# Reading a Helical Face of Hemerythrin

One isoleucine stands out on this face of hemerythrin, the target: a greasy side chain on a helix, with charged neighbors close by. Hemerythrin is best known as an oxygen-binding protein that uses iron without heme. The binder is a small protein of three helices, and helices 1 and 3 do most of the work on this face.

Target sequence: MTTEALKTMSRPSTLIEWTDELAVGIQEIDDQHRLLVSILNRLHTAMYEHQGKEVAENILGELIDYTKIHFAVEESLMRILGYPEADEHKQHHEELINEVKALQEKLRNGNRSISFELLHFLRMWLTKHIMNEDQLYAPFFLSKGAVATTDNKKSIVGRLWHSVFK

Starting binder, the first parent sequence: SEIEEMLKDVLEAIIDDFKEVVGDDVDVKEVKKLMKYVIKKYDDDDDDEEDLIKLIVELVFFLPRFIFEKFQKKRKRKEEEKS

Structure prediction before any mutation:
């Protein structure tokens, strides 16, 4: 069954529908959260369409890798800007990553496929992190001038990146 | 200059933060080269200290795109070798 045929048939709901309730209010952070959501939705689609165990495991690895990178962004900003709860937030990040890694290893050692129960755990994990923790730091970051540009063409770093890596 | 040395120290701490979370799977030497190049170009523009903090924040926001693209390229190369 082709991807186009699946789009025209009754398809499952998206695992996470992006809504403004998820917005932190800092565009670069919201863009990173959108990417995390899109990767998790791709994992959901791959499992529902039976694209194979290796495809789903690769997407889960991609999600874990990008989550680590995203957490490094948040933790660096918290340290640079002096966020009072930076250590506690970092500890919660470490606990979440360790829990997801442990589950990934159990699935691999048990020679089992990723289940829809795991997928819903990841959904709840991601949405709770955004709404309960990331939204809490946004007023502080904004008060310190962490205003993200809305246009890469206007960003000094974006223009320099283009000139160096054309 | 004294500002350039402070900036180098901050950027090394940022790189260390990324290595702590991501590990050594990403070659951060290319990231360090980019960061030094961008900082040198910014410093030549004679900007004040407040603009320097904004540049650092921009660099932190830009790093994930670079690192994630390298992860994606590594995964695609491995997939092609298996097929």
């Amino acid at each position: 069954m082709t991807t186009e045929a699946l789009k025209t048939m009754s398809r499952p709901s998206t695992l996470i529908e992006w809504t403004d309730e998820l917005a932190v209010g800092i565009q670069e952070i919201d863009d990173q959260h959108r990417l995390l959501v899109s990767i998790l939705n791709r994992l959901h689609t791959a499992m529902y369409e039976h694209q194979g165990k290796e495809v789903a495991e690769n997407i889960l690895g991609e999600l874990i890798d990008y989550t680590k990178i995203h957490f490094a962004v948040e933790e660096s900003l918290m340290r640079i800007l002096g966020y009072p709860e930076a250590d506690e937030h970092k500890q919660h990040h470490e606990e979440l990553i360790n829990e997801v890694k442990a589950l990934q290893e159990k699935l691999r050692n048990g020679n089992r496929s990723i289940s829809f129960e795991l997928l819903h755990f990841l959904r709840m994990w991601l949405t709770k992190h955004i709404m309960n923790e990331d939204q809490l730091y946004a007023p502080f970051f904004l008060s310190k001038g962490a205003v993200a540009t809305t246009d890469n063409k206007k960003s000094i770093v974006g223009r320099l990146w283009h000139s160096v890596f054309k | 200059s004294e500002i350039e040395e402070m900036l180098k120290d901050v950027l090394e701490a940022i790189i260390d933060d990324f290595k702590e979370v991501v590990g050594d799977d990403v070659d951060v030497k290319e990231v360090k080269k980019l960061m030094k190049y961008v900082i040198k170009k910014y410093d030549d523009d004679d900007d004040d200290e407040e603009d320097l903090i904004k540049l650092i924040v921009e660099l932190v926001f830009f790093l994930p795109r670079f690192i994630f693209e390298k992860f994606q390229k590594k995964r695609k190369r491995k997939e092609e070798e298996k097929s």

The isoleucine is the target's Ile69. In the starting design it is covered by the binder's Val22, Pro64, Ile67 and Phe71, while the target's Asp65, Lys68, Glu75 and Glu94 bring charge to the surroundings. What should a binder place against such a mixture? Structures and outcomes alike are computed here; nothing has been measured.

## Helix 1 beside Lys68 and Glu94

Q: The first step is V21R/F62I/F71L. In the parent sequence, Val21 packs on the target's Lys68, Phe62 on Val157, Gly158 and Trp161, and Phe71 on Asp65 and Ile69. What follows?

A: Predicted binding is greatly improved, and the triple mutant becomes the parent sequence. Arg21 now forms salt bridges with the target's Glu75 and Glu94, while Ile62 and Leu71 keep only part of the old contacts. Positive charge facing two acids is a likely reason, though the three mutations are not separated.

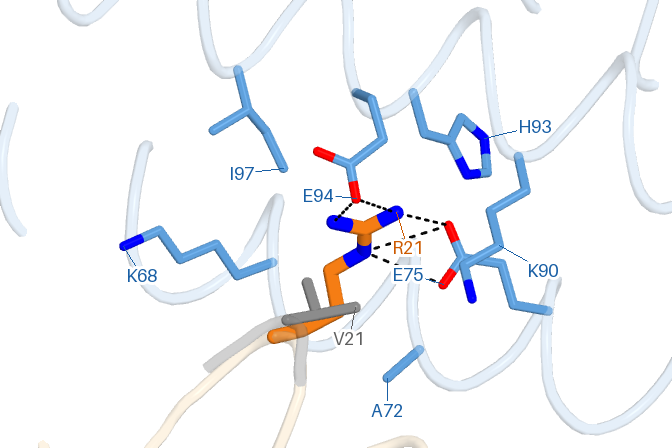
V21R near the target's Lys68, Ala72, Glu75 and Glu94, with the old side chain gray, the new one orange and target residues blue. The close-ups each come from a single predicted structure, whose polar contacts are dashed; the text goes by what most predictions agree on, which may be fewer bonds.

Q: Next comes E20Y/V57I/I62K. Glu20 has a salt bridge with the target's Lys90 but sits near the like-charged Glu94. Val57 packs on Leu77 and Ala146, and Ile62 on Val157 and Trp161. Is this a good trade?

A: It is predicted to be: binding is improved, and these mutations too are carried forward. Tyr20 packs on Lys90 and Glu94 and hydrogen-bonds to Glu94. Ile57 reaches Leu77, Leu81 and Gly145, whereas Lys62 has no lasting contact. Relief from the repulsion at Glu94 may contribute, but the pose also shifts.

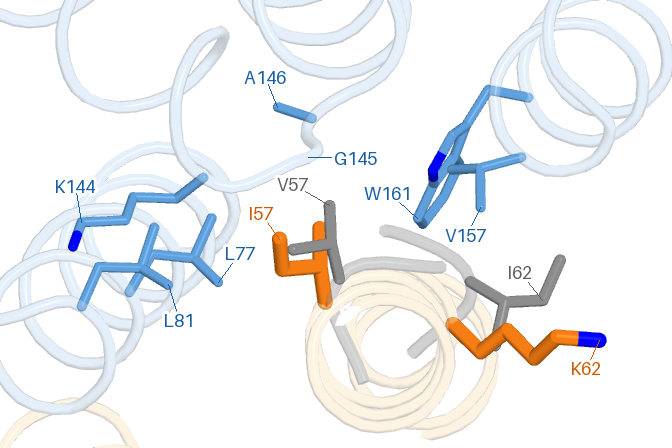
V57I and I62K near the target's Leu77, Leu81, Gly145, Val157 and Trp161.

Q: Now D17N/V22W/I57R. Asp17 hydrogen-bonds to the target's Ser76 and pairs with Arg79, Val22 packs on Lys68 and Ile69, and Ile57 lies against Leu77, Leu81 and Gly145. Can all three change?

A: Predicted binding is greatly reduced, so the parent sequence stays. The model settles on no trustworthy pose, leaving no new contacts to read. Arginine's charge in the greasy spot at position 57 is one plausible cause.

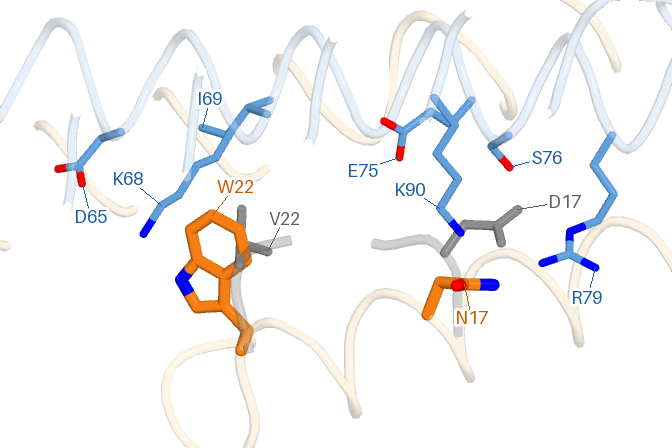
D17N and V22W, laid onto the earlier design's pose, near the target's Lys68, Ile69, Ser76 and Arg79.

## Helix 3 along Phe61 and Phe68

Q: What if Phe61 gains a hydroxyl? The step is F61Y/E69D/L71A. Phe61 packs on the target's Glu28, Ile29, Val73 and Leu77, Leu71 packs on Asp65, and Glu69 has no steady contact.

A: A large loss: predicted binding is greatly reduced, and the parent sequence is kept. Yet Tyr61 touches more of the target, including a hydrogen bond to the backbone of Ala146. Ala71 loses Asp65, Asp69 still touches nothing, and the pose shifts. The contacts do not explain a drop of this size.

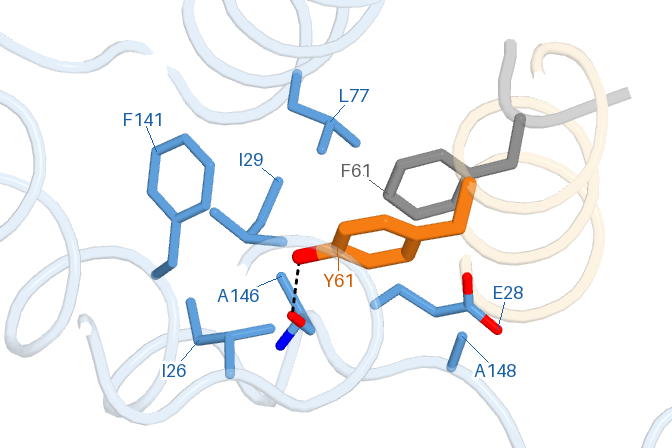
F61Y near the target's Ile26, Glu28, Ile29, Leu77 and Ala146.

Q: Consider I56W/F68V/E79S. Ile56 packs on the target's Ile80, Phe68 on Asp65, Tyr66 and Ile69, and Glu79 hydrogen-bonds to Asn58. Does the surface accept the exchange?

A: Predicted binding is reduced, and the parent sequence remains. Trp56 still meets Ile80, but Val68 turns up against Val164 instead, and Ser79 has no steady contact. Valine is smaller than phenylalanine and has no ring, which may be part of the cost.

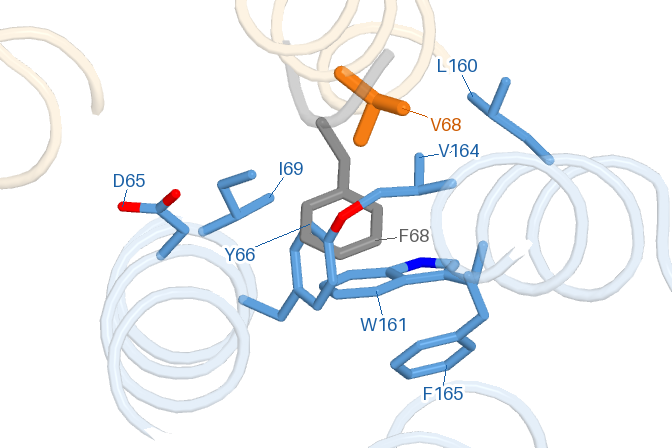
F68V near the target's Asp65, Tyr66, Ile69 and Val164.

## Helix 1 at Ser76 and Arg79

Q: How much rests on small differences in shape and charge? The step is I14L/D17G/I67L. Ile14 packs on the target's Ile80, Asp17 bonds to Ser76 and Arg79, and Ile67 packs on Ile69.

A: The parent sequence stands, because predicted binding is reduced. Leu14 only grazes Ser76 and Ile80, Gly17 makes just light contact with Ala72 and Ser76, and Leu67 still packs on Ile69. Glycine has no charge to offer Arg79, a probable part of the loss.

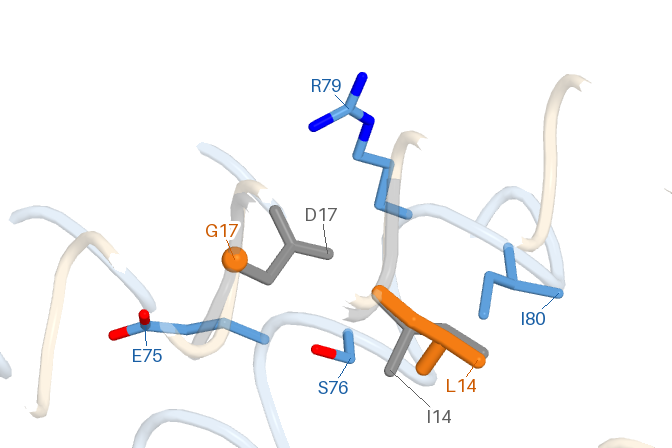
D17G and I14L near the target's Glu75, Ser76, Arg79 and Ile80.

## Helix 3 at Glu62 and Asp65

Q: L71E/Q72G/K82R works at the far end of helix 3. Leu71 packs on the target's Asp65, while Gln72 and Lys82 have only glancing contact with Glu62 and Glu54. What does a new acid do here?

A: With these mutations predicted binding is reduced, and the parent sequence is unchanged. Glu71 now lies close to Asp65, and neither Gly72 nor Arg82 holds a steady contact. Repulsion between two negative charges is the likeliest inference.

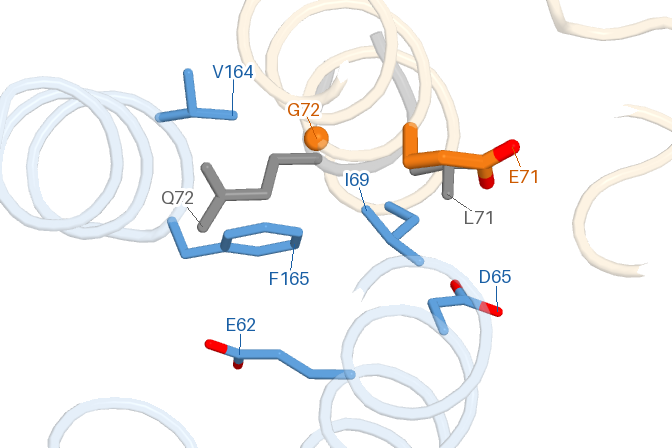
L71E and Q72G near the target's Glu62, Asp65 and Ile69.

Q: Take P64G/R65K/F68H. Pro64 packs on the target's Ile69 and Val73, Arg65 has no steady contact, and Phe68 packs on Asp65, Tyr66 and Ile69. Is that greasy patch needed in full?

A: Predicted binding is essentially unchanged, so the parent sequence is retained. Gly64 merely brushes Ile69 and Val73, His68 keeps Tyr66, and Lys65 gains a salt bridge with Glu28. Histidine is still aromatic, which may help it stand in for phenylalanine.

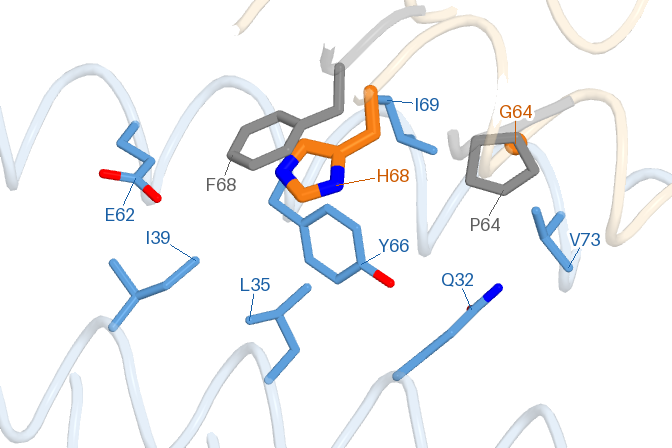
F68H and P64G near the target's Glu62, Tyr66, Ile69 and Val73.

Q: The step I14F/K62F/R75V returns a phenylalanine to position 62. Ile14 packs on the target's Ile80, Lys62 touches nothing steadily, and Arg75 packs on Gly61 and pairs with Asp65. Which way does it go?

A: Sharply down: predicted binding is greatly reduced, and the parent sequence holds. Phe62 does pack on Val157, Gly158 and Trp161, but Phe14 moves to Ser76 and Val75 has no steady contact. Uncharged valine cannot pair with Asp65, a reasonable partial explanation.

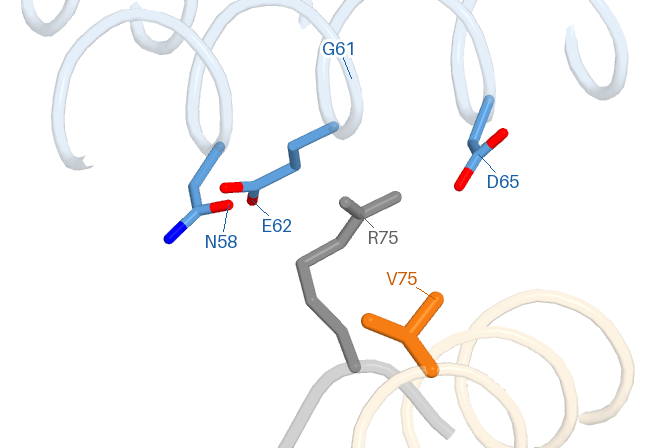
R75V near the target's Asn58, Gly61, Glu62 and Asp65.

Q: With M6R/P64A/F68H, histidine is again at position 68. Met6 has no steady contact; Pro64 packs on the target's Ile69 and Val73, and Phe68 on Asp65, Tyr66 and Ile69. Does alanine at 64 matter?

A: Apparently not much, as predicted binding is unchanged overall and the parent sequence stays. Arg6 touches nothing steadily, Ala64 lightly meets Gln32, Ile69 and Val73, and His68 packs on Tyr66. The aromatic contact that remains may again be enough.

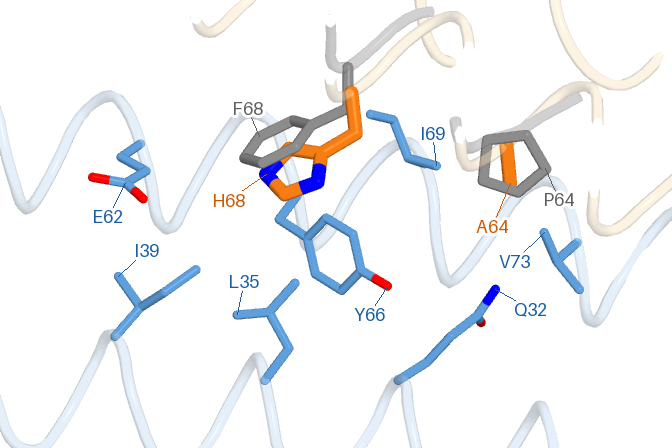
F68H and P64A near the target's Gln32, Tyr66, Ile69 and Val73.

## Helix 3 at Leu77 and Leu81

Q: Y20K/I53Y/I57E brings in charge at two places. Tyr20 packs on the target's Lys90 and Glu94 and hydrogen-bonds to Glu94, Ile53 grazes Leu81 and Lys144, and Ile57 packs on Leu77, Leu81 and Gly145. What is the effect?

A: Predicted binding is greatly reduced, leaving the parent sequence in place. Lys20 sits close to the like-charged Lys90, Tyr53 packs on Leu81, Glu57 loses its steady contacts, and the pose shifts. A charged side chain suits the leucines poorly, a likely contributor.

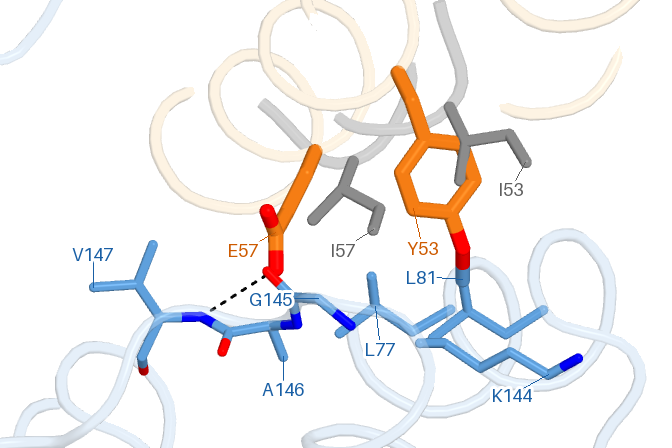
I57E and I53Y near the target's Leu77, Leu81, Lys144 and Gly145.

## The center, from Glu75 to Val73

Q: Must position 21 carry a charge? The step is R21N/D45G/P64G. Arg21 packs on the target's Lys68, Ala72 and Ile97 and pairs with Glu75 and Glu94; Asp45 touches nothing steadily, and Pro64 packs on Ile69 and Val73.

A: Not according to this step, where predicted binding is about unchanged and the parent sequence is kept. Asn21 packs on Phe71 and Ala72 and hydrogen-bonds to Glu75. Gly45 has no steady contact, Gly64 only skims its neighbors, and the pose shifts. A polar side chain that still answers Glu75 may suffice.

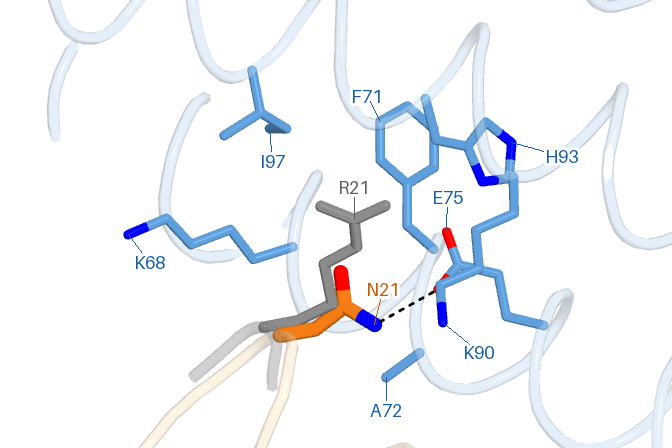
R21N near the target's Lys68, Phe71, Ala72 and Glu75.

Q: And if position 21 turns greasy? In R21M/V60I/F61Y, Arg21 starts with its salt bridges to the target's Glu75 and Glu94, Val60 packs on Val73 and Leu77, and Phe61 on Glu28, Ile29, Val73 and Leu77.

A: Predicted binding is greatly reduced; the parent sequence goes on. Met21 packs on Lys68, Phe71 and Ala72 but loses both salt bridges. Ile60 adds Ser76, Tyr61 keeps the old contacts of Phe61, and the pose shifts. Methionine's lack of charge beside two acids is a plausible factor.

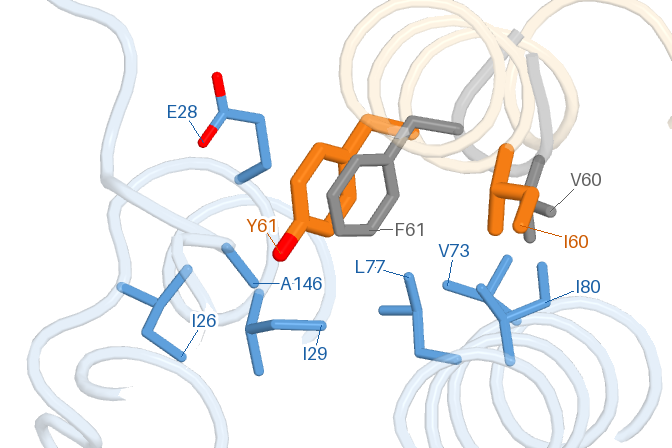
F61Y and V60I near the target's Glu28, Ile29, Val73 and Leu77.

Q: F18E/Y20L/F61L removes three aromatic rings. Phe18 packs on the target's Ala72 and Val73, Tyr20 on Lys90 and Glu94 with a hydrogen bond to Glu94, and Phe61 on Glu28, Ile29, Val73 and Leu77. What remains?

A: Too little, by the model's account: predicted binding is greatly reduced, and the parent sequence survives. Glu18 has no steady contact and Leu20 moves to Ile69. Leu61 loses Val73, though the binder's backbone there hydrogen-bonds to Gln32. The pose shifts. Charge at position 18, where the neighbors are greasy, probably hurts.

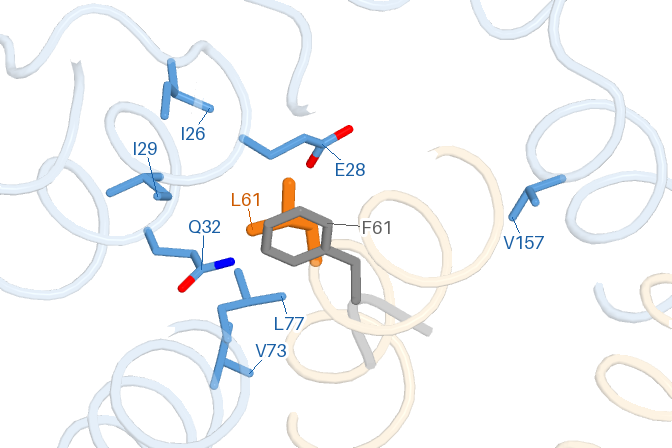
F61L near the target's Glu28, Ile29, Gln32, Val73 and Leu77.

Q: Now F18M/R21I/V60Y. Phe18 packs on the target's Ala72 and Val73, Arg21 pairs with Glu75 and Glu94, and Val60 packs on Val73 and Leu77. Can larger contact at 60 make up for changes on helix 1?

A: No such compensation appears: predicted binding is greatly reduced, and the parent sequence is untouched. Tyr60 does add Ser76 and Ile80, but Met18 lands on Phe165, Ile21 on Ile69, and the pose shifts. Isoleucine cannot pair with the glutamates, which may be one cause.

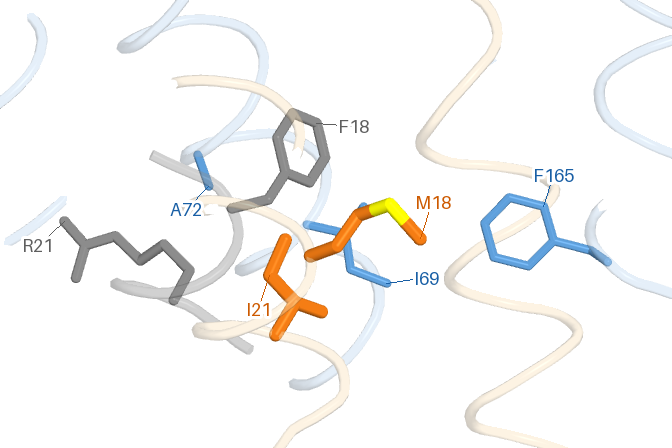
R21I and F18M, with the old binder laid onto the new pose, near the target's Ile69, Ala72 and Phe165.

Q: What do greasy side chains do in R65F/F68L/R75L? Arg65 has no steady contact, Phe68 packs on the target's Asp65, Tyr66 and Ile69, and Arg75 packs on Gly61 and pairs with Asp65.

A: They leave predicted binding greatly reduced, and the parent sequence stays. Leu68 retains only Ile69, neither Phe65 nor Leu75 finds a steady contact, and the pose shifts. As an inference, losing the charge that answers Asp65 is costly.

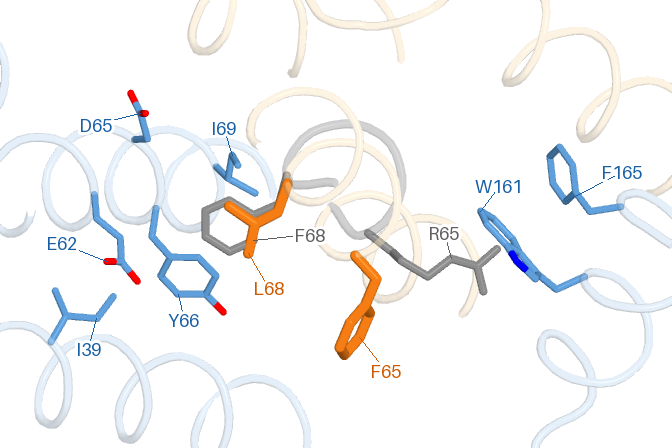
F68L and R65F near the target's Glu62, Asp65, Tyr66 and Ile69.

Q: Would more bulk help? A13W/F18W/P64K replaces Ala13, which grazes the target's Arg79, Phe18, which packs on Ala72 and Val73, and Pro64, which packs on Ile69 and Val73.

A: Predicted binding is greatly reduced, and the parent sequence is not replaced. Trp13 packs on Arg79, Trp18 keeps its contacts and adds a hydrogen bond to Ser76, and Lys64 adds Gln32. But the pose shifts, Asp17 loses Ser76, and Arg21 comes near the like-charged Lys90. The two large tryptophans may force that shift.

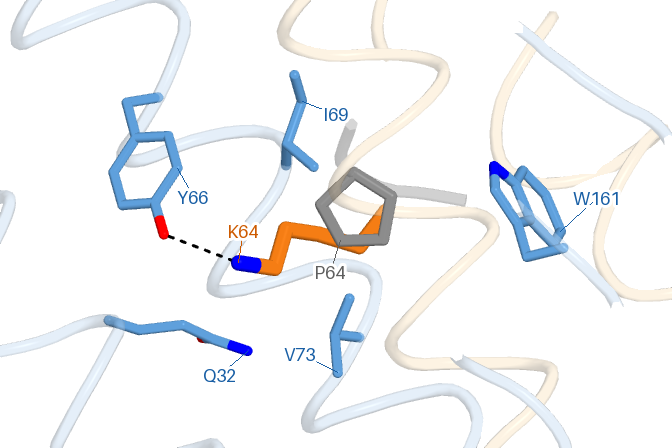
P64K near the target's Gln32, Tyr66, Ile69 and Val73.

## The whole interface

The best design overall is the parent sequence set by the second step, carrying E20Y/V21R/V57I/F62K/F71L relative to the start. Its predicted binding is greatly improved over the starting design.

Final binder: SEIEEMLKDVLEAIIDDFKYRVGDDVDVKEVKKLMKYVIKKYDDDDDDEEDLIKLIIELVFKLPRFIFEKLQKKRKRKEEEKS

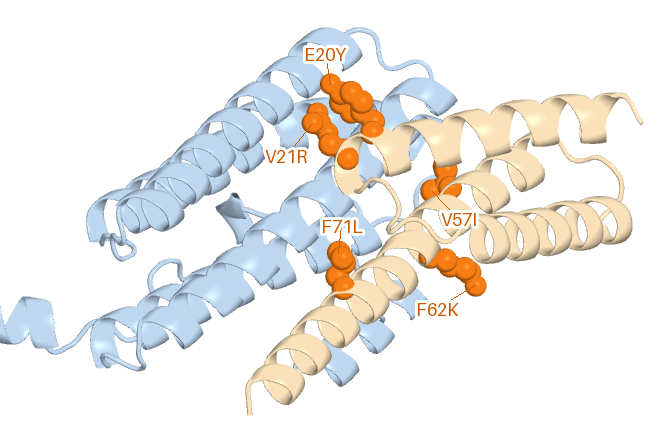
The whole final complex, target pale blue and binder pale orange, with side chains that differ from the start as orange spheres.

What does this target want? On helix 1, the predictions favor a polar side chain at position 21 facing Glu75: arginine serves and asparagine is tolerated, while methionine and isoleucine appear only in poor combinations. They favor tyrosine at 20, near Lys90 and Glu94, aspartate at 17 for Ser76 and Arg79, and phenylalanine at 18 against Ala72 and Val73.

On helix 3, they favor isoleucine at 57, valine at 60 and phenylalanine at 61 along Val73 and Leu77. Position 68 seems to want an aromatic ring, with histidine an acceptable substitute. Leucine at 71 and arginine at 75 suit Asp65. Position 64 is forgiving of glycine and alanine, so full packing there looks dispensable.

What is best avoided is charge against Leu77 and Leu81, an acid beside Asp65, a lysine beside Lys90, and added bulk on helix 1. More contact is no guarantee, as Tyr61 and Phe62 show. Since every step joins several mutations, these remain computed tendencies, not proven effects of single residues.